The target is the cyanophage baseplate Pam3 plug gp18 domain-containing protein from Entomobacter blattae, possibly a single domain of it.

Target sequence: MTSLVINLSVLSHQSVQVSLGGQNVRLVIDTKQGAGTFMDIYKDGGPVILGMQCRNRTPLVQLAYLGFVGDLAFYDMQGAEDPDYTGFGHRFILVWDSEALLQ

Starting nanobody, numbered sequentially along the chain: EVQLLESGGGLVQPGGSLRLSCAASGRTSSIAAMAWFRQAPGKERELVSEIFISGLTNYADSVKGRFTISRDNSKNTLYLQMNSLKPEDTAVYYCNARVMSRGNVYDYWGQGTLVTVSS

Structure prediction before any mutation:
């Protein structure tokens, strides 16, 4: 079991490349004002899930048959609110867990 | 698991400077934040400064403008530059790491390094 913290910039839109358990992952994170934070996840150049709303402590991929090893979730370190970009990297922490589907 | 090893404490005169270091090893990719705490005799351990993975920093009011926290990610080392030291800064300084594991946050602590500010 591995937990990996993914640093994000304090930006309303960003793209992050990261290697997660041997997977070449691209995360596109976008704030839609009034609607929340949304993520597109790509693995090895192909989409895994698109337009997923990011909620506190909620796995983003959720479904093992999508071919993604592990899962991602945001964690509010100060309360129980859903993530927004002003808190990236200090209040709202993005974490990849290699065995998240076993919980 | 994360291990923390502090160094740099010592005896210094008022107005002097010291630089504390904390080397982190183990599962350092799971660290969300690092911090310095201090504990003076007869007092509770208090937060001195913290740095988050984003680079955002916080300081206790008593040290603002005098202390600077920084982190060298390539060496997994946390620093505290302490300038204009006062006798009230005398304490054992502890390195802290807040580590994410399975959706929980765990605190790891170093053994502490003594800073004495005295004439």
């Amino acid at each position: 079991m591995t937990s990996l913290v993914i640093n994000l910039s304090v930006l309303s839109h960003q793209s992050v490349q990261v290697s997660l358990g041997g997977q070449n992952v691209r995360l596109v994170i976008d704030t839609k004002q009034g609607a929340g934070t949304f993520m597109d996840i790509y693995k090895d150049g192909g989409p895994v899930i698109l337009g997923m709303q990011c909620r506190n402590r909620t796995p983003l991929v959720q479904l093992a048959y999508l071919g993604f090893v592990g899962d991602l979730a945001f964690y509010d370190m100060q309360g129980a609110e859903d993530p927004d970009y002003t808190g990236f990297g200090h209040r709202f922490i993005l974490v990849w867990d290699s065995e998240a589907l076993l919980q | 698991e994360v291990q923390l090893l502090e160094s740099g404490g010592g005896l210094v005169q008022p107005g002097g400077s010291l630089r504390l270091s904390c080397a982190a090893s183990g599962r350092t990719s799971s660290i969300a934040a690092m911090a310095w705490f201090r504990q003076a005799p007869g007092k509770e351990r208090e937060l001195v400064s913290e740095i988050f993975i984003s680079g955002l920093t916080n300081y206790a009011d008593s040290v603002k403008g005098r202390f600077t926290i920084s982190r060298d990610n390539s060496k997994n080392t946390l620093y505290l530059q302490m300038n204009s030291l006062k006798p009230e800064d005398t304490a054992v300084y502890y390195c802290n790491a807040r580590v994410m594991s399975r959706g929980n946050v765990y605190d790891y602590w170093g053994q502490g390094t003594l800073v004495t500010v005295s004439s």

The structures and binding outcomes described here are all computed predictions, not measurements.

Trial 1 is Ser30→Thr in the binder's CDR1, and the predicted effect is negative. Ser30 hydrogen-bonds to the backbone of target Ser3, a strand residue, whereas threonine only rests against it. Binder Ser29 picks up a bond to that backbone and Ala32 reaches target Met77, but binder Arg102 loses its own backbone bond to Ser3. The added methyl group may disturb the local bonding more than the new contacts repay. The starting design remains the current lead.

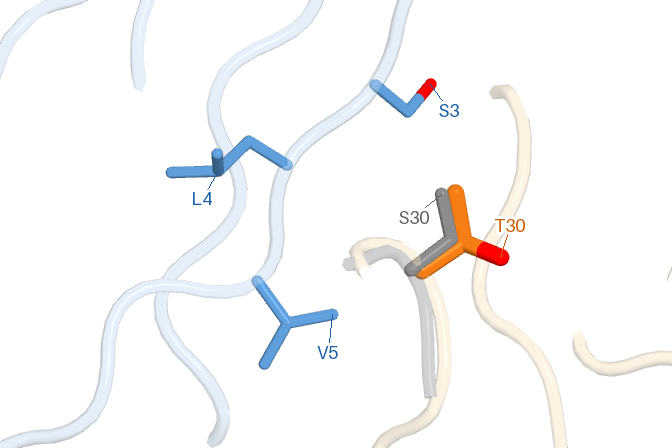
Ser30→Thr beside target Ser3, Leu4 and Val5, with the old side chain gray, the new one orange and the target's residues blue. Each close-up shows one of several predicted models, with close polar atoms joined by dashes; some don't hold up in repeat predictions, and the text doesn't count them.

Trial 2, Leu56→Asp + Arg102→Phe, is predicted to improve binding. In CDR2, Leu56 lies against target His90, which the shorter aspartate only grazes in this model. In CDR3, Arg102 touches target Met1 and makes a backbone hydrogen bond to Ser3. Phenylalanine spreads over Met1, Thr2, Asp97 and Glu99, and the backbone bond moves to Asp97. The loop may sit better in this arrangement, although the trial cannot divide the credit between the changes. Both are carried into the current lead.

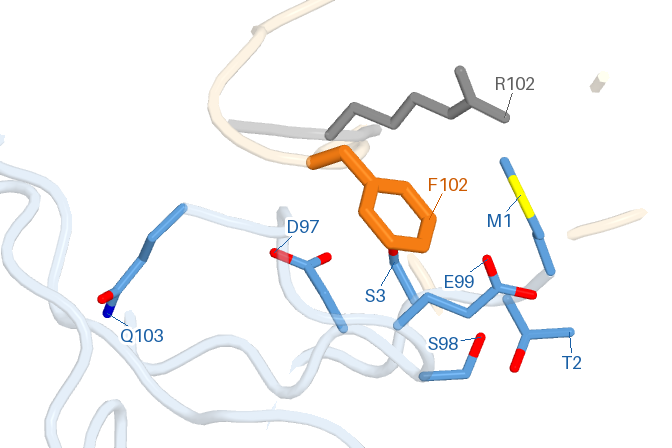
Arg102→Phe among target Met1, Thr2, Ser3, Asp97 and Glu99.

In trial 3, Ser54→Tyr, computed binding goes down sharply. This CDR2 serine fits closely against Gly89 in a target loop, with one hydrogen bond between the two backbones and another to the glycine's backbone. With tyrosine, the binder has no reliably predicted position on the target. A large ring probably cannot fit where a small polar residue approaches the main chain so closely. Ser54 stays.

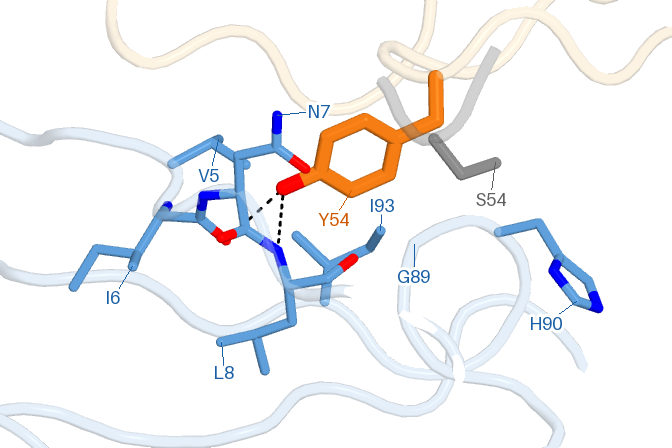
Ser54→Tyr near target Asn7, Gly89 and His90.

Trial 4 makes the CDR3 change Met100→Phe, which is predicted to be very damaging. Methionine lies across a hydrophobic patch of target Val5, Tyr75, Met77 and Val95. Phenylalanine keeps the last three and trades Val5 for Ile93, so the contacts alone do not explain the size of the loss. A flexible chain may follow this surface better than a rigid ring. The current lead keeps Met100.

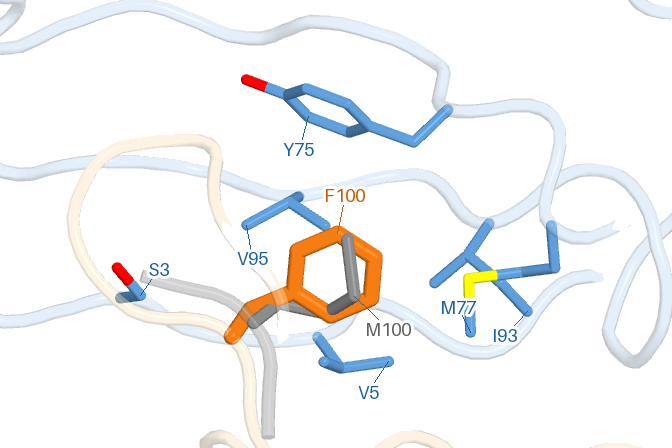
Met100→Phe against target Val5, Tyr75, Met77, Ile93 and Val95.

With Ala32→Gly in trial 5, the modelled interface deteriorates badly. The methyl group of this CDR1 alanine touches target Ile93, and without it the predicted placement of the binder becomes uncertain. Glycine both removes a hydrophobic contact and loosens the backbone, and either could be responsible. The change is dropped.

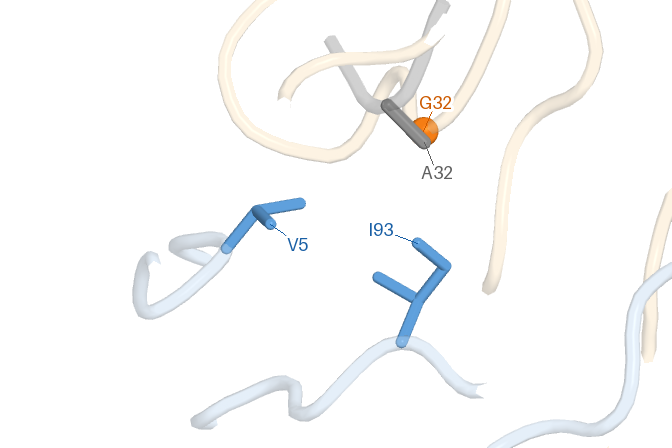
Ala32→Gly next to target Val5 and Ile93.

For trial 6, Ser101→Arg + Phe102→Arg, the predicted effect is strongly negative. Binder Ser101 only brushes target Ser3 and Asp97, while Phe102 covers Met1, Thr2, Asp97 and Glu99. The double change yields no dependable model of the complex, even though the acidic Asp97 and Glu99 might seem good partners for arginine. Two long, charged side chains may be hard to accommodate here, but their separate effects are unknown. Neither is kept.

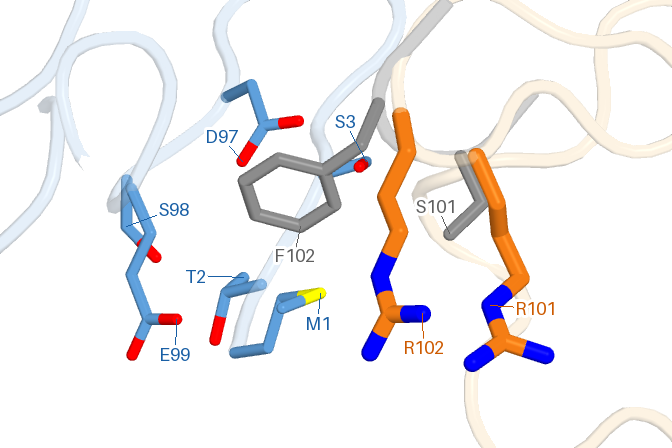
Ser101→Arg + Phe102→Arg near target Met1, Ser3, Asp97 and Glu99.

Trial 7, Ser29→Phe + Phe102→Arg, is predicted to impair binding severely. In the current lead, CDR1 Ser29 pairs backbone to backbone with target Val5, and Phe102 bonds through its backbone to Asp97. The variant cannot be placed with confidence, so there are no new contacts to compare. A ring at 29 might crowd the target strand, while restoring Arg102 undoes part of trial 2, and either or both could contribute. The current lead stands.

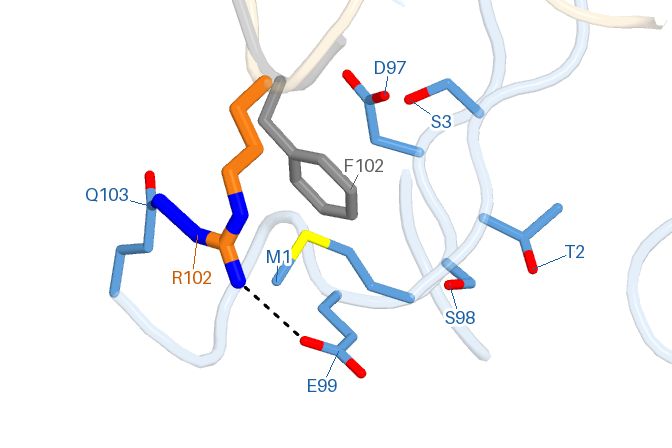
Phe102→Arg facing target Met1, Thr2, Asp97 and Glu99.

In trial 8, Ala32→Trp, computed binding goes up. Where alanine touches only target Ile93, the indole ring spans Val5, Met77 and Ile93, and binder Met100 gives up its contact with Val5. Binder Ser29 gains a hydrogen bond to the backbone of target Ser3 and a contact with Leu4, and Ser101 now bonds to Ser3 too. Together with the glycine result, this suggests that position 32 faces a hydrophobic surface that rewards fuller coverage. Trp32 joins Asp56 and Phe102 in the current lead.

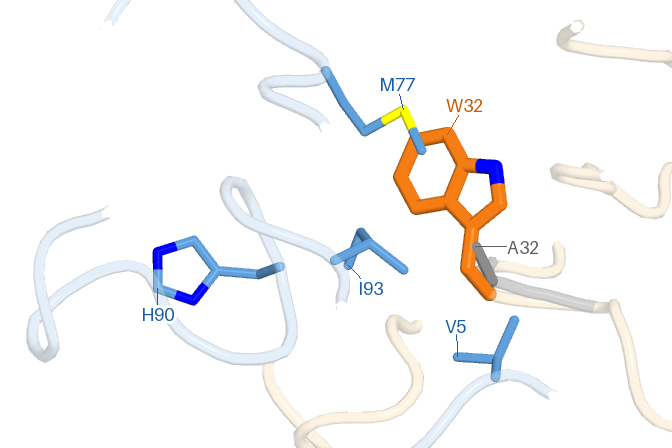
Ala32→Trp beside target Val5, Met77, His90 and Ile93.

Trial 9 combines Asp56→Asn + Met100→Phe, and the modelled interface deteriorates greatly. In the current lead, Asp56 forms a hydrogen bond with target His90, and asparagine retains it while adding some close contact. Phe100 touches the same target Tyr75, Met77 and Val95 as methionine, and binder Ser29 loses Leu4. These small shifts explain little. Met100→Phe is the likelier cause, given its effect alone in trial 4, though the loss of charge at 56 could also matter. Both changes are discarded.

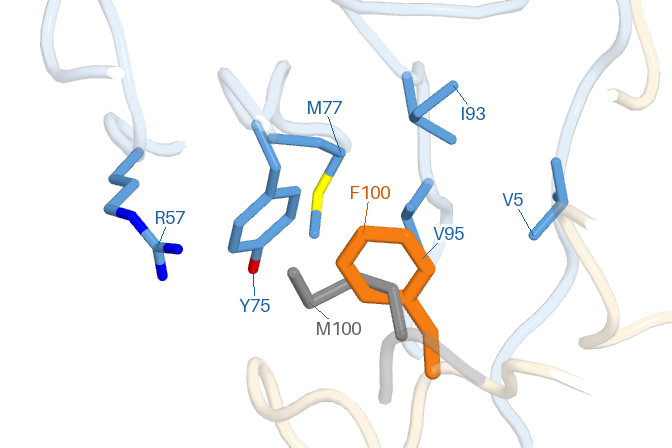
Met100→Phe with target Arg57, Tyr75, Met77 and Val95 around it.

Ser29→Gly, in trial 10, is predicted to be tolerated, with about the same result as the current lead. The residue loses its hydrogen bond to the backbone of target Ser3 and its contact with Leu4, but still pairs with the backbone of Val5. That main-chain bond needs no side chain and appears to be the more important interaction. With nothing gained, Ser29 is retained.

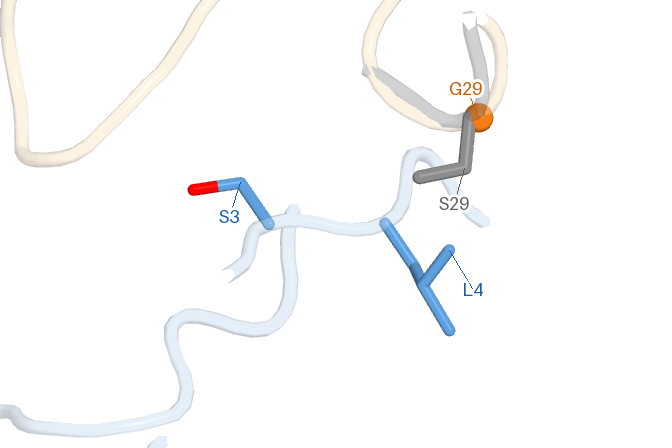
Ser29→Gly alongside target Ser3 and Leu4.

Trial 11 introduces Gly103→Asp in CDR3, and the predicted effect is heavily negative. The backbone hydrogen bond to target Arg57 survives, and aspartate adds a contact with Tyr75, but no salt bridge to the arginine appears. Meanwhile binder Phe102 loses target Thr2 and Glu99, and Ser29 loses Leu4. Glycine may permit a tight fit or a backbone shape that a side chain disrupts, shifting nearby residues. Gly103 stays.

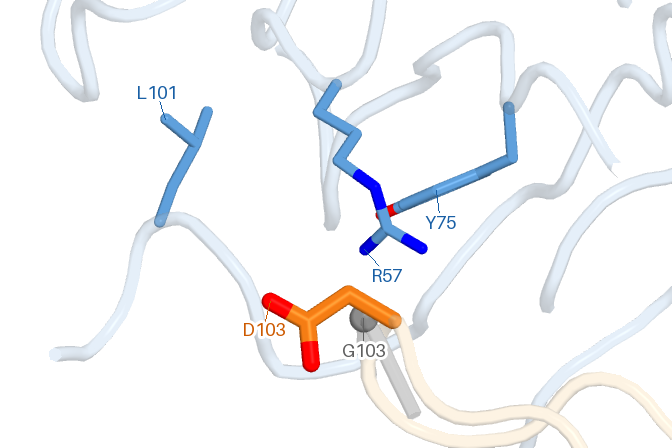
Gly103→Asp near target Arg57, Tyr75 and Leu101.

In trial 12, Phe102→Gly, computed binding is essentially unchanged. The ring's contacts with target Met1, Thr2, Asp97, Glu99 and Leu101 all disappear, leaving only the backbone hydrogen bond to Asp97. Broad as they are, those contacts seem to add little, or glycine's flexibility offsets their loss. The gain in trial 2 may therefore owe more to removing arginine, or to Asp56, than to the ring itself. The current lead keeps Phe102.

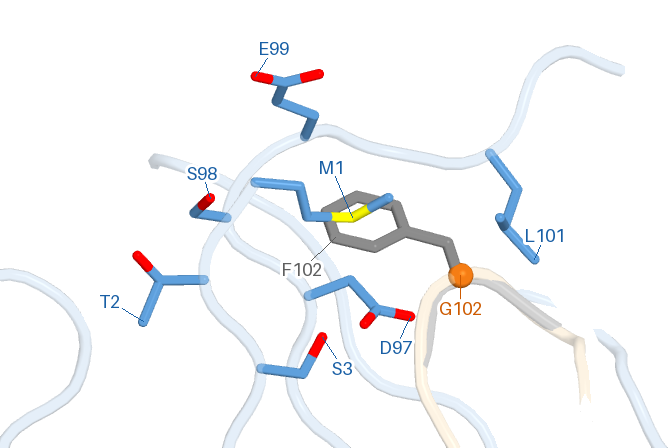
Phe102→Gly among target Met1, Thr2, Asp97, Glu99 and Leu101.

Trial 13 is Arg27→Leu in CDR1, and the predicted effect is roughly neutral. Arginine hydrogen-bonds to the backbone of target Met1, while leucine makes no lasting contact with the target. A bond to a chain end, which is often mobile and exposed to water, is plausibly worth little. The change is not adopted.

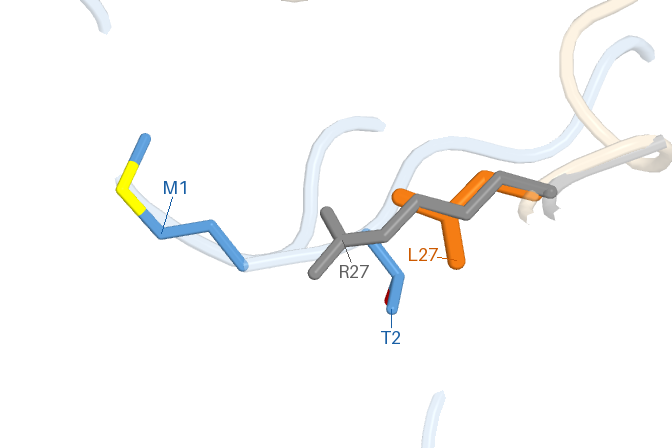
Arg27→Leu near target Met1 and Thr2.

The pair in trial 14, Phe102→Tyr + Gly103→His, is predicted to be highly damaging. Histidine keeps the backbone bond to target Arg57, hydrogen-bonds to Tyr75 and touches both Tyr75 and Leu101. However, Tyr102 retains only Met1 of the surface that phenylalanine covers, and its backbone bond switches from Asp97 to Ser3. Binder Ser29 and Ser101 lose their bonds to Ser3, and Ser29 also leaves Leu4. The new contacts apparently come at the cost of displacing the loop. This fits the idea from trial 11 that position 103 cannot easily take a side chain, although tyrosine may share the blame. The current lead is unchanged.

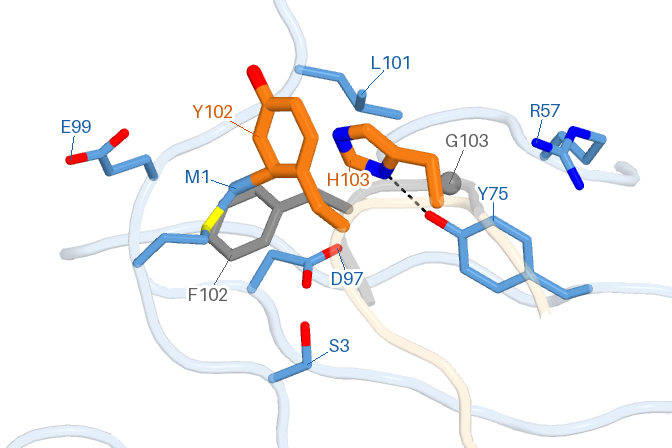
Phe102→Tyr + Gly103→His with target Met1, Ser3, Arg57, Tyr75, Asp97 and Leu101.

With Ser54→Asn + Asp56→Ser in trial 15, computed binding goes down. Asn54 still touches target Gly89, but exchanges serine's hydrogen bonds to it for one to the backbone of Phe88. Ser56 scarcely reaches His90, so the bond made by aspartate is lost as well. Both changes loosen CDR2's polar hold on this target loop, and their shares cannot be separated. Neither is carried forward.

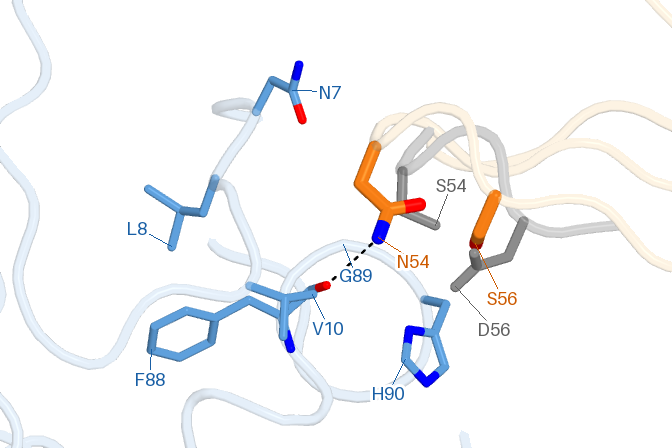
Ser54→Asn + Asp56→Ser beside target Phe88, Gly89 and His90.

Trial 16, Ile53→Leu + Phe102→Trp, is predicted to impair binding greatly. In CDR2, Ile53 nestles against target Val5, Asn7 and Gly89 and makes a backbone hydrogen bond to Asn7. Leucine still touches Val5 and Asn7, but loses the packing against Gly89 and bonds to that residue's backbone in place of Asn7. Trp102 keeps the Asp97 bond and the contacts with Met1, Asp97 and Glu99, trading Thr2 and Leu101 for Ala100. Different branching at 53 may reposition CDR2, or the larger ring may strain CDR3, and the contacts do not settle which. Both changes are left out.

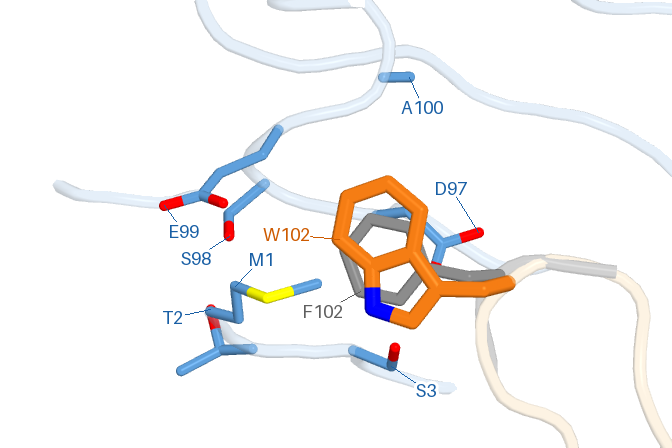
Phe102→Trp next to target Met1, Thr2, Asp97, Glu99 and Ala100.

The best design overall is the one from trial 8, carrying Ala32→Trp + Leu56→Asp + Arg102→Phe. Its predicted binding is far better than that of the starting nanobody, and its interface is modelled with confidence.

Final sequence: EVQLLESGGGLVQPGGSLRLSCAASGRTSSIWAMAWFRQAPGKERELVSEIFISGDTNYADSVKGRFTISRDNSKNTLYLQMNSLKPEDTAVYYCNARVMSFGNVYDYWGQGTLVTVSS

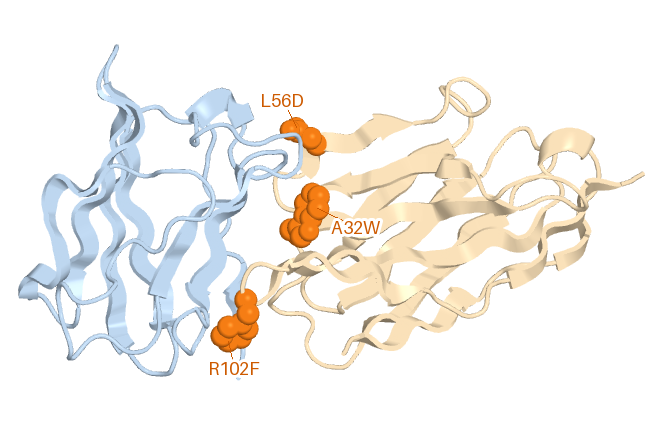
The whole final complex, with the target pale blue, the binder pale orange and the side chains that differ from the start as orange spheres.

The predictions favor a binder that covers the target's hydrophobic patch of Val5, Tyr75, Met77, Ile93 and Val95, using a large aromatic side chain at binder position 32 and a flexible methionine at 100. Around that patch, they favor preserving the backbone hydrogen bonds from binder 29 to target Val5, 53 to Asn7, 54 to Gly89, 102 to Asp97 and 103 to Arg57. Small residues suit the close approaches, with serine or glycine at 29, serine at 30 and 54, and glycine at 103. The target loop at Gly89 and His90 is best met by Ile53 and Ser54, with Phe52 lying against the histidine and Asp56 hydrogen-bonding to it, although Ile53 and Asp56 are never varied alone and Phe52 is untested. The side-chain contacts of Arg27 and Phe102 appear individually dispensable.

The predictions argue against glycine at 32, threonine at 30, phenylalanine at 100, bulk at 54 and added side chains at 103, even where these bring new contacts. Arginine at 101 or 102, phenylalanine at 29 and larger rings at 102 also warrant caution, though that evidence comes only from combined changes.